# Nanobody edits against a fungal DRBM domain-containing protein

The starting design was a 118-residue nanobody directed at a DRBM domain-containing protein from Agaricomycetes. Every structure and binding effect described here was computed, not measured.

Target sequence: MSNEGTVALNNYLQATNQLTSLSWQDSTSGPKNAPQWTSTCKIAGQVYGIGTGTHKHIARNMASTIALNSLRQSSSQDCLFL

Starting nanobody: QVQLQESGGGLVQAGGSLRLSCAASGTIDNDLWMGWYRQAPGKEREFVATILEGRRINYADSVKGRFTISRDNAKNTVYLQMNSLKPEDTAVYYCAVFVLGGEVTTYWGQGTQVTVSS

The nanobody lay across a helix and neighbouring strands. Its framework residues Y37 and F47 met target M62 on the helix, while N58 in CDR2 packed against target I66 and hydrogen-bonded to S70. On the strands, its W33 (CDR1) covered target V47 through I50, and CDR3 reached target Q25, T40, V47 and I50.

Each variant was compared with the baseline, the best design up to that point. All edits were in the nanobody, and numbering is sequential along each chain.

## L52F and N58A

Together, L52F and N58A in CDR2 were predicted to stabilize the complex, and became part of the baseline. Alanine gave up the hydrogen bond to target S70 but packed against I66, N69 and S70, perhaps letting the loop settle closer to the helix. Neither residue at 52 made steady contact. Nanobody R56 and Y59 gained hydrogen bonds to target Q46 and N69, respectively, while framework Y37 and E44 each lost one.

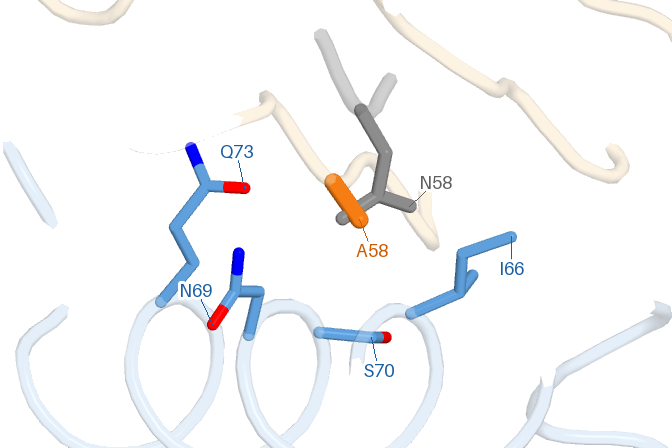
N58A (old side chain gray, new orange) beside target I66, N69, S70 and Q73 (blue). Dashes in these pictures mark polar contacts in a single prediction; the text goes by what most predictions agree on, which may be fewer bonds.

## R56L, I57V and Y59T

The CDR2 variant R56L/I57V/Y59T was predicted to bind worse. Arginine had hydrogen-bonded to target Q46 and the V47 backbone and rested on Y48; leucine, with no polar tip, only packed against S70. T59 lost the backbone bond to target N69, and position 57 stayed peripheral.

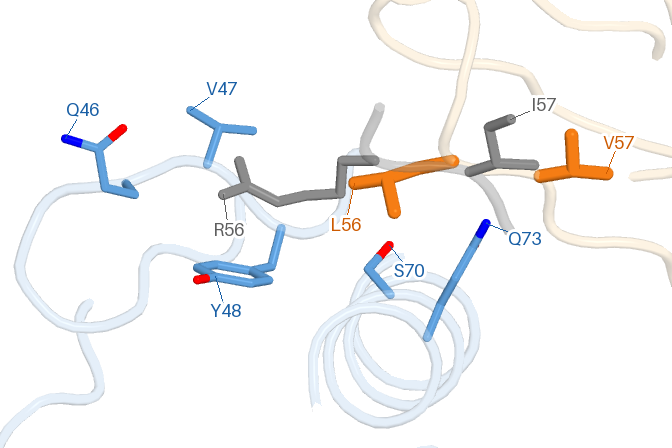
R56L and I57V with target Q46, V47, Y48, S70 and Q73.

## R56Y, Y59G and E103R

Combining R56Y, Y59G and E103R was predicted to be very damaging. No reliable pose emerged, so the new contacts were unknown. Removing arginine's hydrogen bonds and loosening the backbone at 59 were plausible costs. E103, in CDR3, had only grazed target Q25.

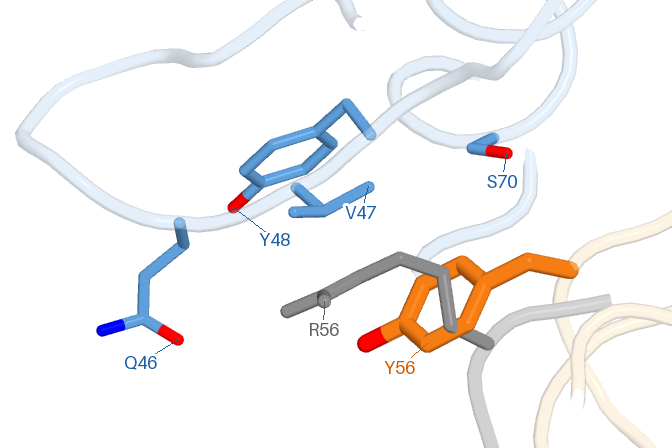
R56Y with target Q46, V47, Y48 and S70.

## R56K and I57L

The pair R56K and I57L was inferior by the score. Lysine kept the charge and the contacts with target Q46 and Y48, but missed the V47 backbone. Since position 57 remained marginal, arginine's broader hydrogen-bonding head may have mattered.

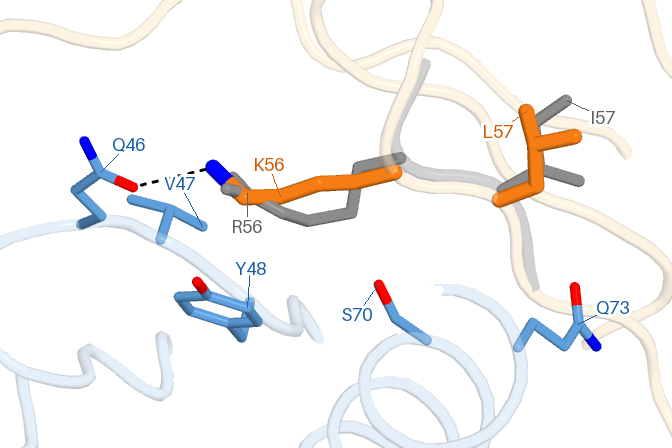
R56K and I57L near target Q46, V47, Y48, S70 and Q73.

## A58P and V104K

A58P with V104K was predicted to destabilize the complex greatly, and its placement was uncertain. Proline may have distorted CDR2 where alanine met the target helix, while lysine introduced charge where CDR3 valine had packed on hydrophobic target I50.

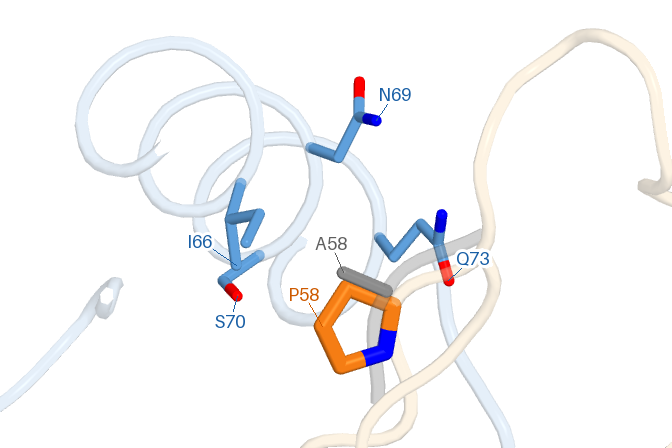
A58P beside target I66, N69, S70 and Q73.

## Y59D and F98P

Much worse binding was predicted for Y59D plus F98P, which yielded no dependable pose. Y59 had bonded through its backbone to target N69, and F98 in CDR3 had covered target I50 and T52. Proline removed both that ring and a backbone hydrogen-bond donor, possibly unsettling the loop.

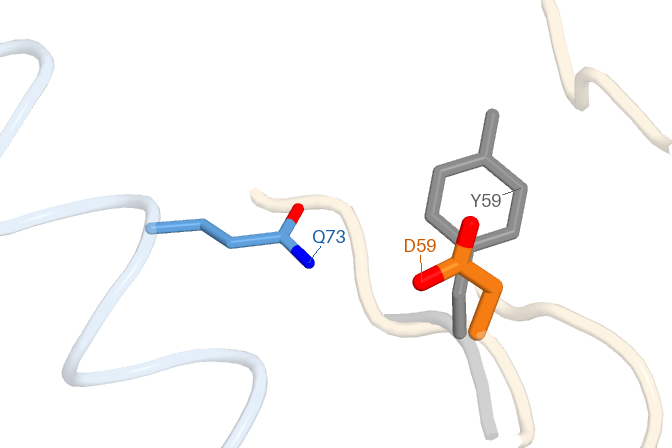
Y59D with target Q73.

## W33V, Y59M and F98H

W33V, Y59M and F98H were jointly predicted to be advantageous and were carried forward. V33 and H98 both kept contact with target I50 but covered less of the strands, and M59 lost the bond to target N69. Nanobody F52 now packed on target V47, perhaps using room vacated by tryptophan, and R56 exchanged its bond to target Q46 for one to S70. No single edit could be credited.

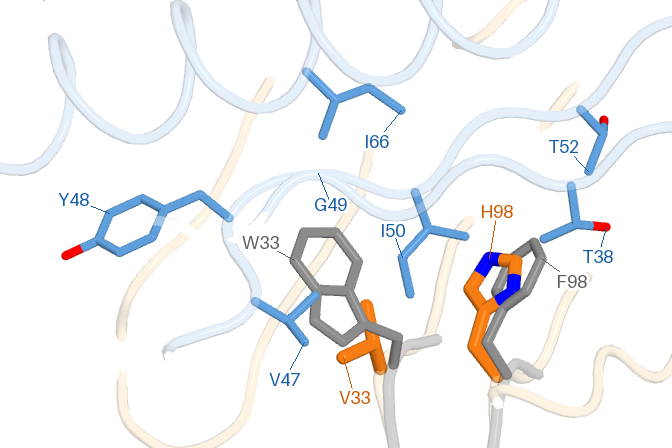
W33V and F98H with target V47, Y48, G49, I50 and T52.

## F52Y, R56K and I57V

The set F52Y, R56K and I57V was far inferior by the score. Tyrosine added a hydrogen bond to the target Y48 backbone but lost G49 and I66. Lysine touched only target Q73, from which V57 withdrew. Losing arginine's bridge between strand and helix may have outweighed the new bond.

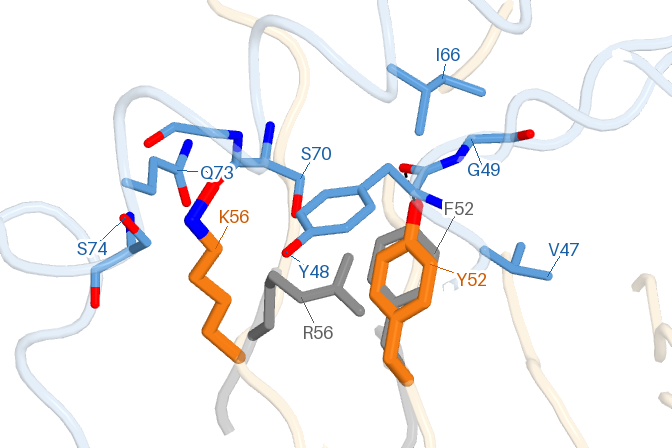
R56K and F52Y with target V47, Y48, G49, I66, S70 and Q73.

## T50S, F52D and L100Y

With T50S, F52D and L100Y, the nanobody was predicted to bind far worse and could not be placed reliably. Serine removed a methyl group near target I66, and aspartate put charge where phenylalanine had covered a largely hydrophobic patch, both likely costs. L100 in CDR3 had only brushed target V47 and I50.

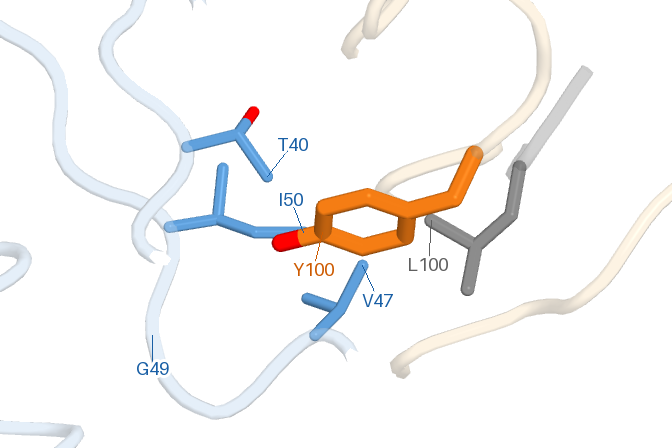
L100Y, laid onto the earlier design's pose, near target T40, V47, G49 and I50.

## R56I, I57T and E103T

R56I, I57T and E103T were together predicted to be highly damaging. Isoleucine still packed on target S70 but could not supply arginine's hydrogen bonds, a probable cost. T57 made only glancing helix contacts, position 103 stayed marginal, and nanobody T50 lost target I66.

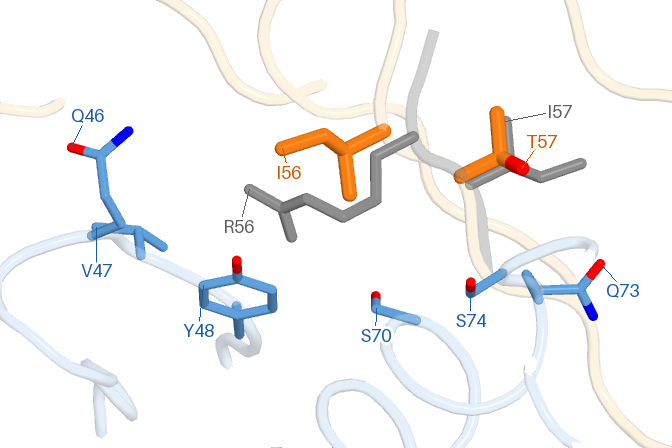
R56I and I57T with target V47, Y48, S70 and Q73.

## F52H, R56K and I57Q

A large destabilization was predicted for F52H, R56K and I57Q. The pose shifted: K56 packed on the target's terminal L82, H52 grazed it, and Q57 had no steady partner. Nanobody T50 and A58 lost helix contacts, suggesting that the original CDR2 side chains had helped hold the loop in place.

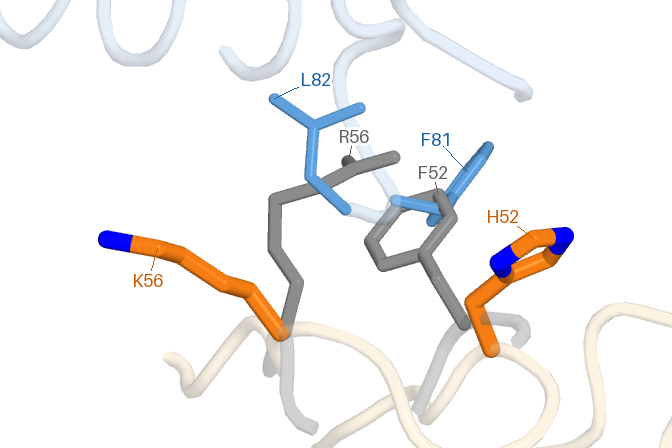
R56K and F52H near target F81 and L82, with the old binder laid onto the new pose.

## R56S, H98Y and G102R

The variant R56S/H98Y/G102R was predicted to bind much worse, with no trustworthy pose. Serine was presumably too short to span target V47 and S70 as arginine had. Tyrosine added bulk by target I50, and R102 replaced a flexible CDR3 glycine near target Q25.

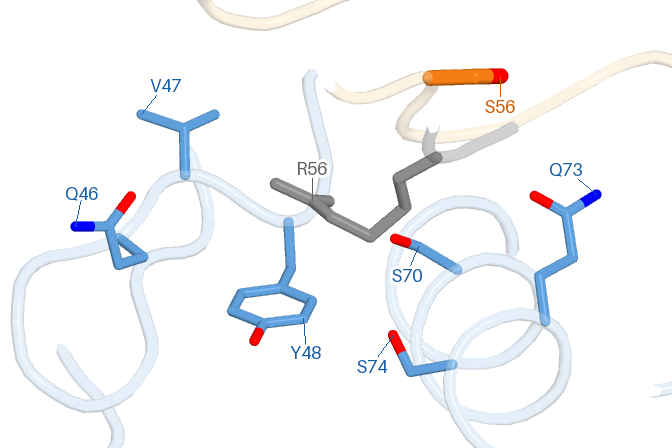
R56S with target V47, Y48, S70 and Q73.

## I57T, H98F and E103P

By the score, I57T with H98F and E103P was inferior. Threonine gained a hydrogen bond to target Q73, F98 packed on target I50 as histidine had, and P103 remained marginal. Nanobody V104 lost target T40, but the contacts offered no clear explanation.

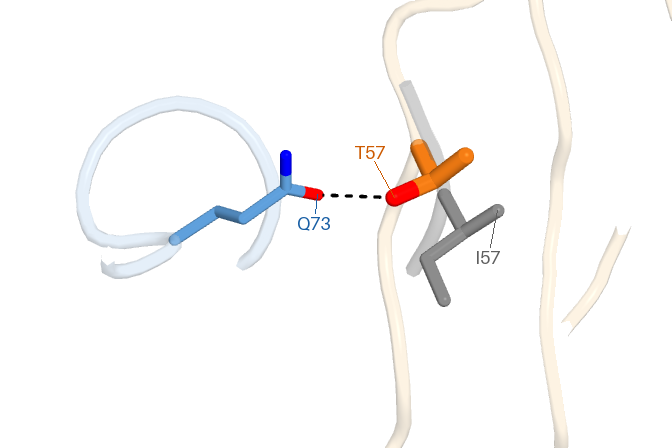
I57T beside target Q73.

## R56L, I57S and A58Q

R56L, I57S and A58Q were predicted to destabilize the complex severely, leaving the pose unresolved. Arginine's hydrogen bonds were again removed, serine shortened the side chain facing target Q73, and glutamine may have been too large for alanine's place against the helix.

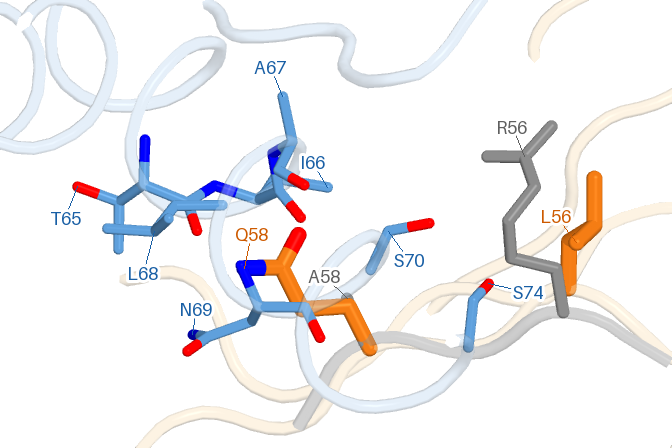
R56L and A58Q, laid onto the earlier design's pose, with target I66, N69 and S70.

## V33Y and H98W

Introducing V33Y and H98W was predicted to be very damaging. Both rings packed on target I50, and Y33 also reached target V47. Contacts alone did not explain the decline, although two large aromatics might have crowded this patch.

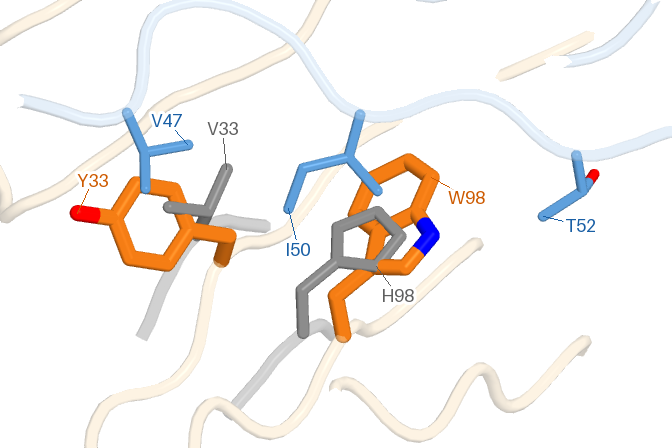
V33Y and H98W with target V47, I50 and T52.

## A58T and L100F

A58T plus L100F was far inferior by the score. Threonine added a hydrogen bond to target S70, phenylalanine packed on target V47 and I50, and further hydrogen bonds appeared elsewhere. However, nanobody T50, R56 and V104 lost packing on target I66, S70 and T40, respectively, so the added bulk may have disturbed the fit.

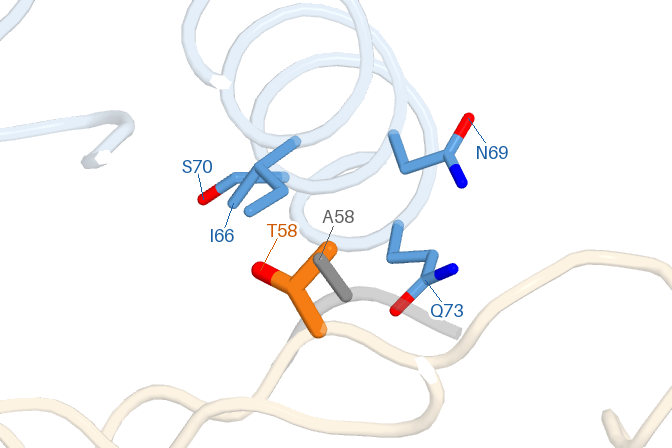
A58T beside target I66, N69, S70 and Q73.

## I57T, M59Y and T106P

I57T, M59Y and T106P were predicted to bind better in combination and entered the baseline. Tyrosine restored the backbone bond to target N69. Proline packed on target T38, which threonine had only skimmed, and may have stiffened CDR3, where V104 traded target T40 for Q25 and S27. Nanobody Y37 regained its bond to the target I50 backbone, while R56 lost its bond to V47. T57 made little contact, and its own contribution was unclear.

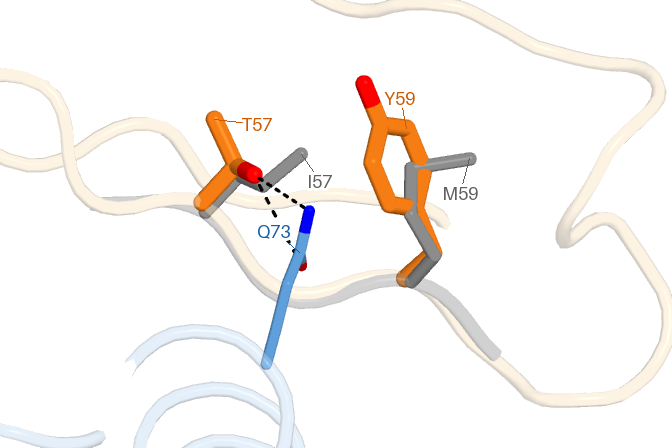
I57T and M59Y with target Q73.

## R56W, L100Q and V104L

Far worse binding was predicted for R56W, L100Q and V104L, and no convincing pose was found. Tryptophan may have fitted poorly where arginine met target Y48 and S70. Glutamine made the partner of target V47 polar, and leucine enlarged the side chain facing target Q25, S27 and T38.

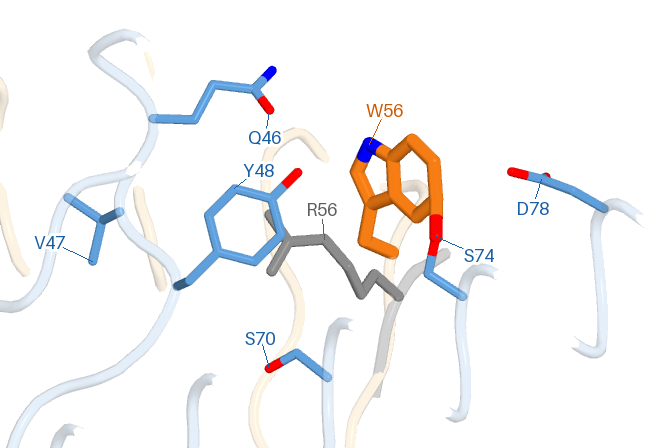
R56W with target Q46, V47, Y48 and S70.

## F52V, V104E and P106W

F52V, V104E and P106W were predicted to destabilize the complex strongly. V52 lost target Y48, and E104 only grazed the residues valine had packed against. W106 bonded to target T38 and reached I50 and T52, but framework Y37 lost its bond to I50 and F47 left target M62. Nanobody R56 traded target S70 for bonds to Q46 and V47. The gains apparently did not offset the losses.

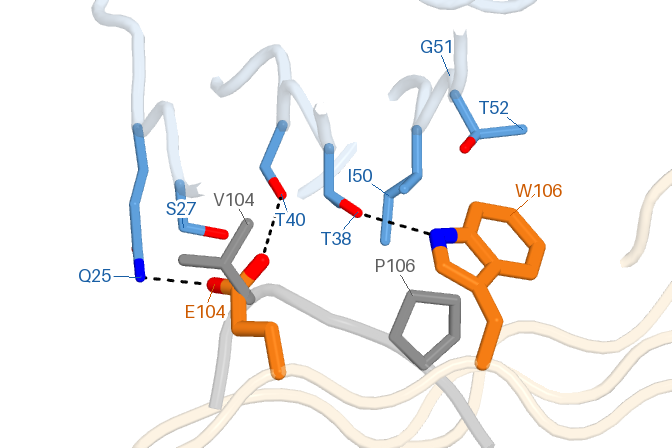
V104E and P106W with target Q25, S27, T38, I50 and T52.

## The final design

The best design was the I57T/M59Y/T106P variant. It differed from the start by W33V, L52F, I57T, N58A, F98H and T106P, and was predicted to bind far better, with a confidently modelled interface.

Final nanobody: QVQLQESGGGLVQAGGSLRLSCAASGTIDNDLVMGWYRQAPGKEREFVATIFEGRRTAYADSVKGRFTISRDNAKNTVYLQMNSLKPEDTAVYYCAVHVLGGEVTPYWGQGTQVTVSS

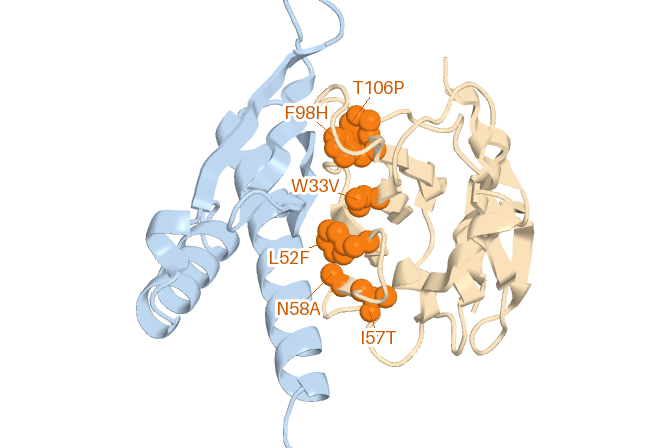
The final complex, with the target pale blue, the binder pale orange and side chains that differ from the start as orange spheres.

## What the predictions favored

Because edits came in groups, these preferences were inferred from patterns. On the target helix, the predictions favored a small side chain at nanobody position 58 against I66, N69 and S70, with aromatic framework residues Y37 and F47 over M62. Arginine at 56 linked target Y48 and S70, and every variant replacing it fared worse, even with lysine. Nanobody Y59 supplied a backbone bond to target N69, although methionine also appeared in an improved design.

On the strands, the predictions favored nanobody F52 and L100 over target V47, modestly sized V33 and H98 around target I50, and compact, nonpolar V104 and P106 by target T38. They disfavored charge at nanobody 52 or 104, proline at 58 or 98, and extra bulk at 33, 58, 98 or 100. New hydrogen bonds gave no assurance of better predicted binding when existing packing was lost.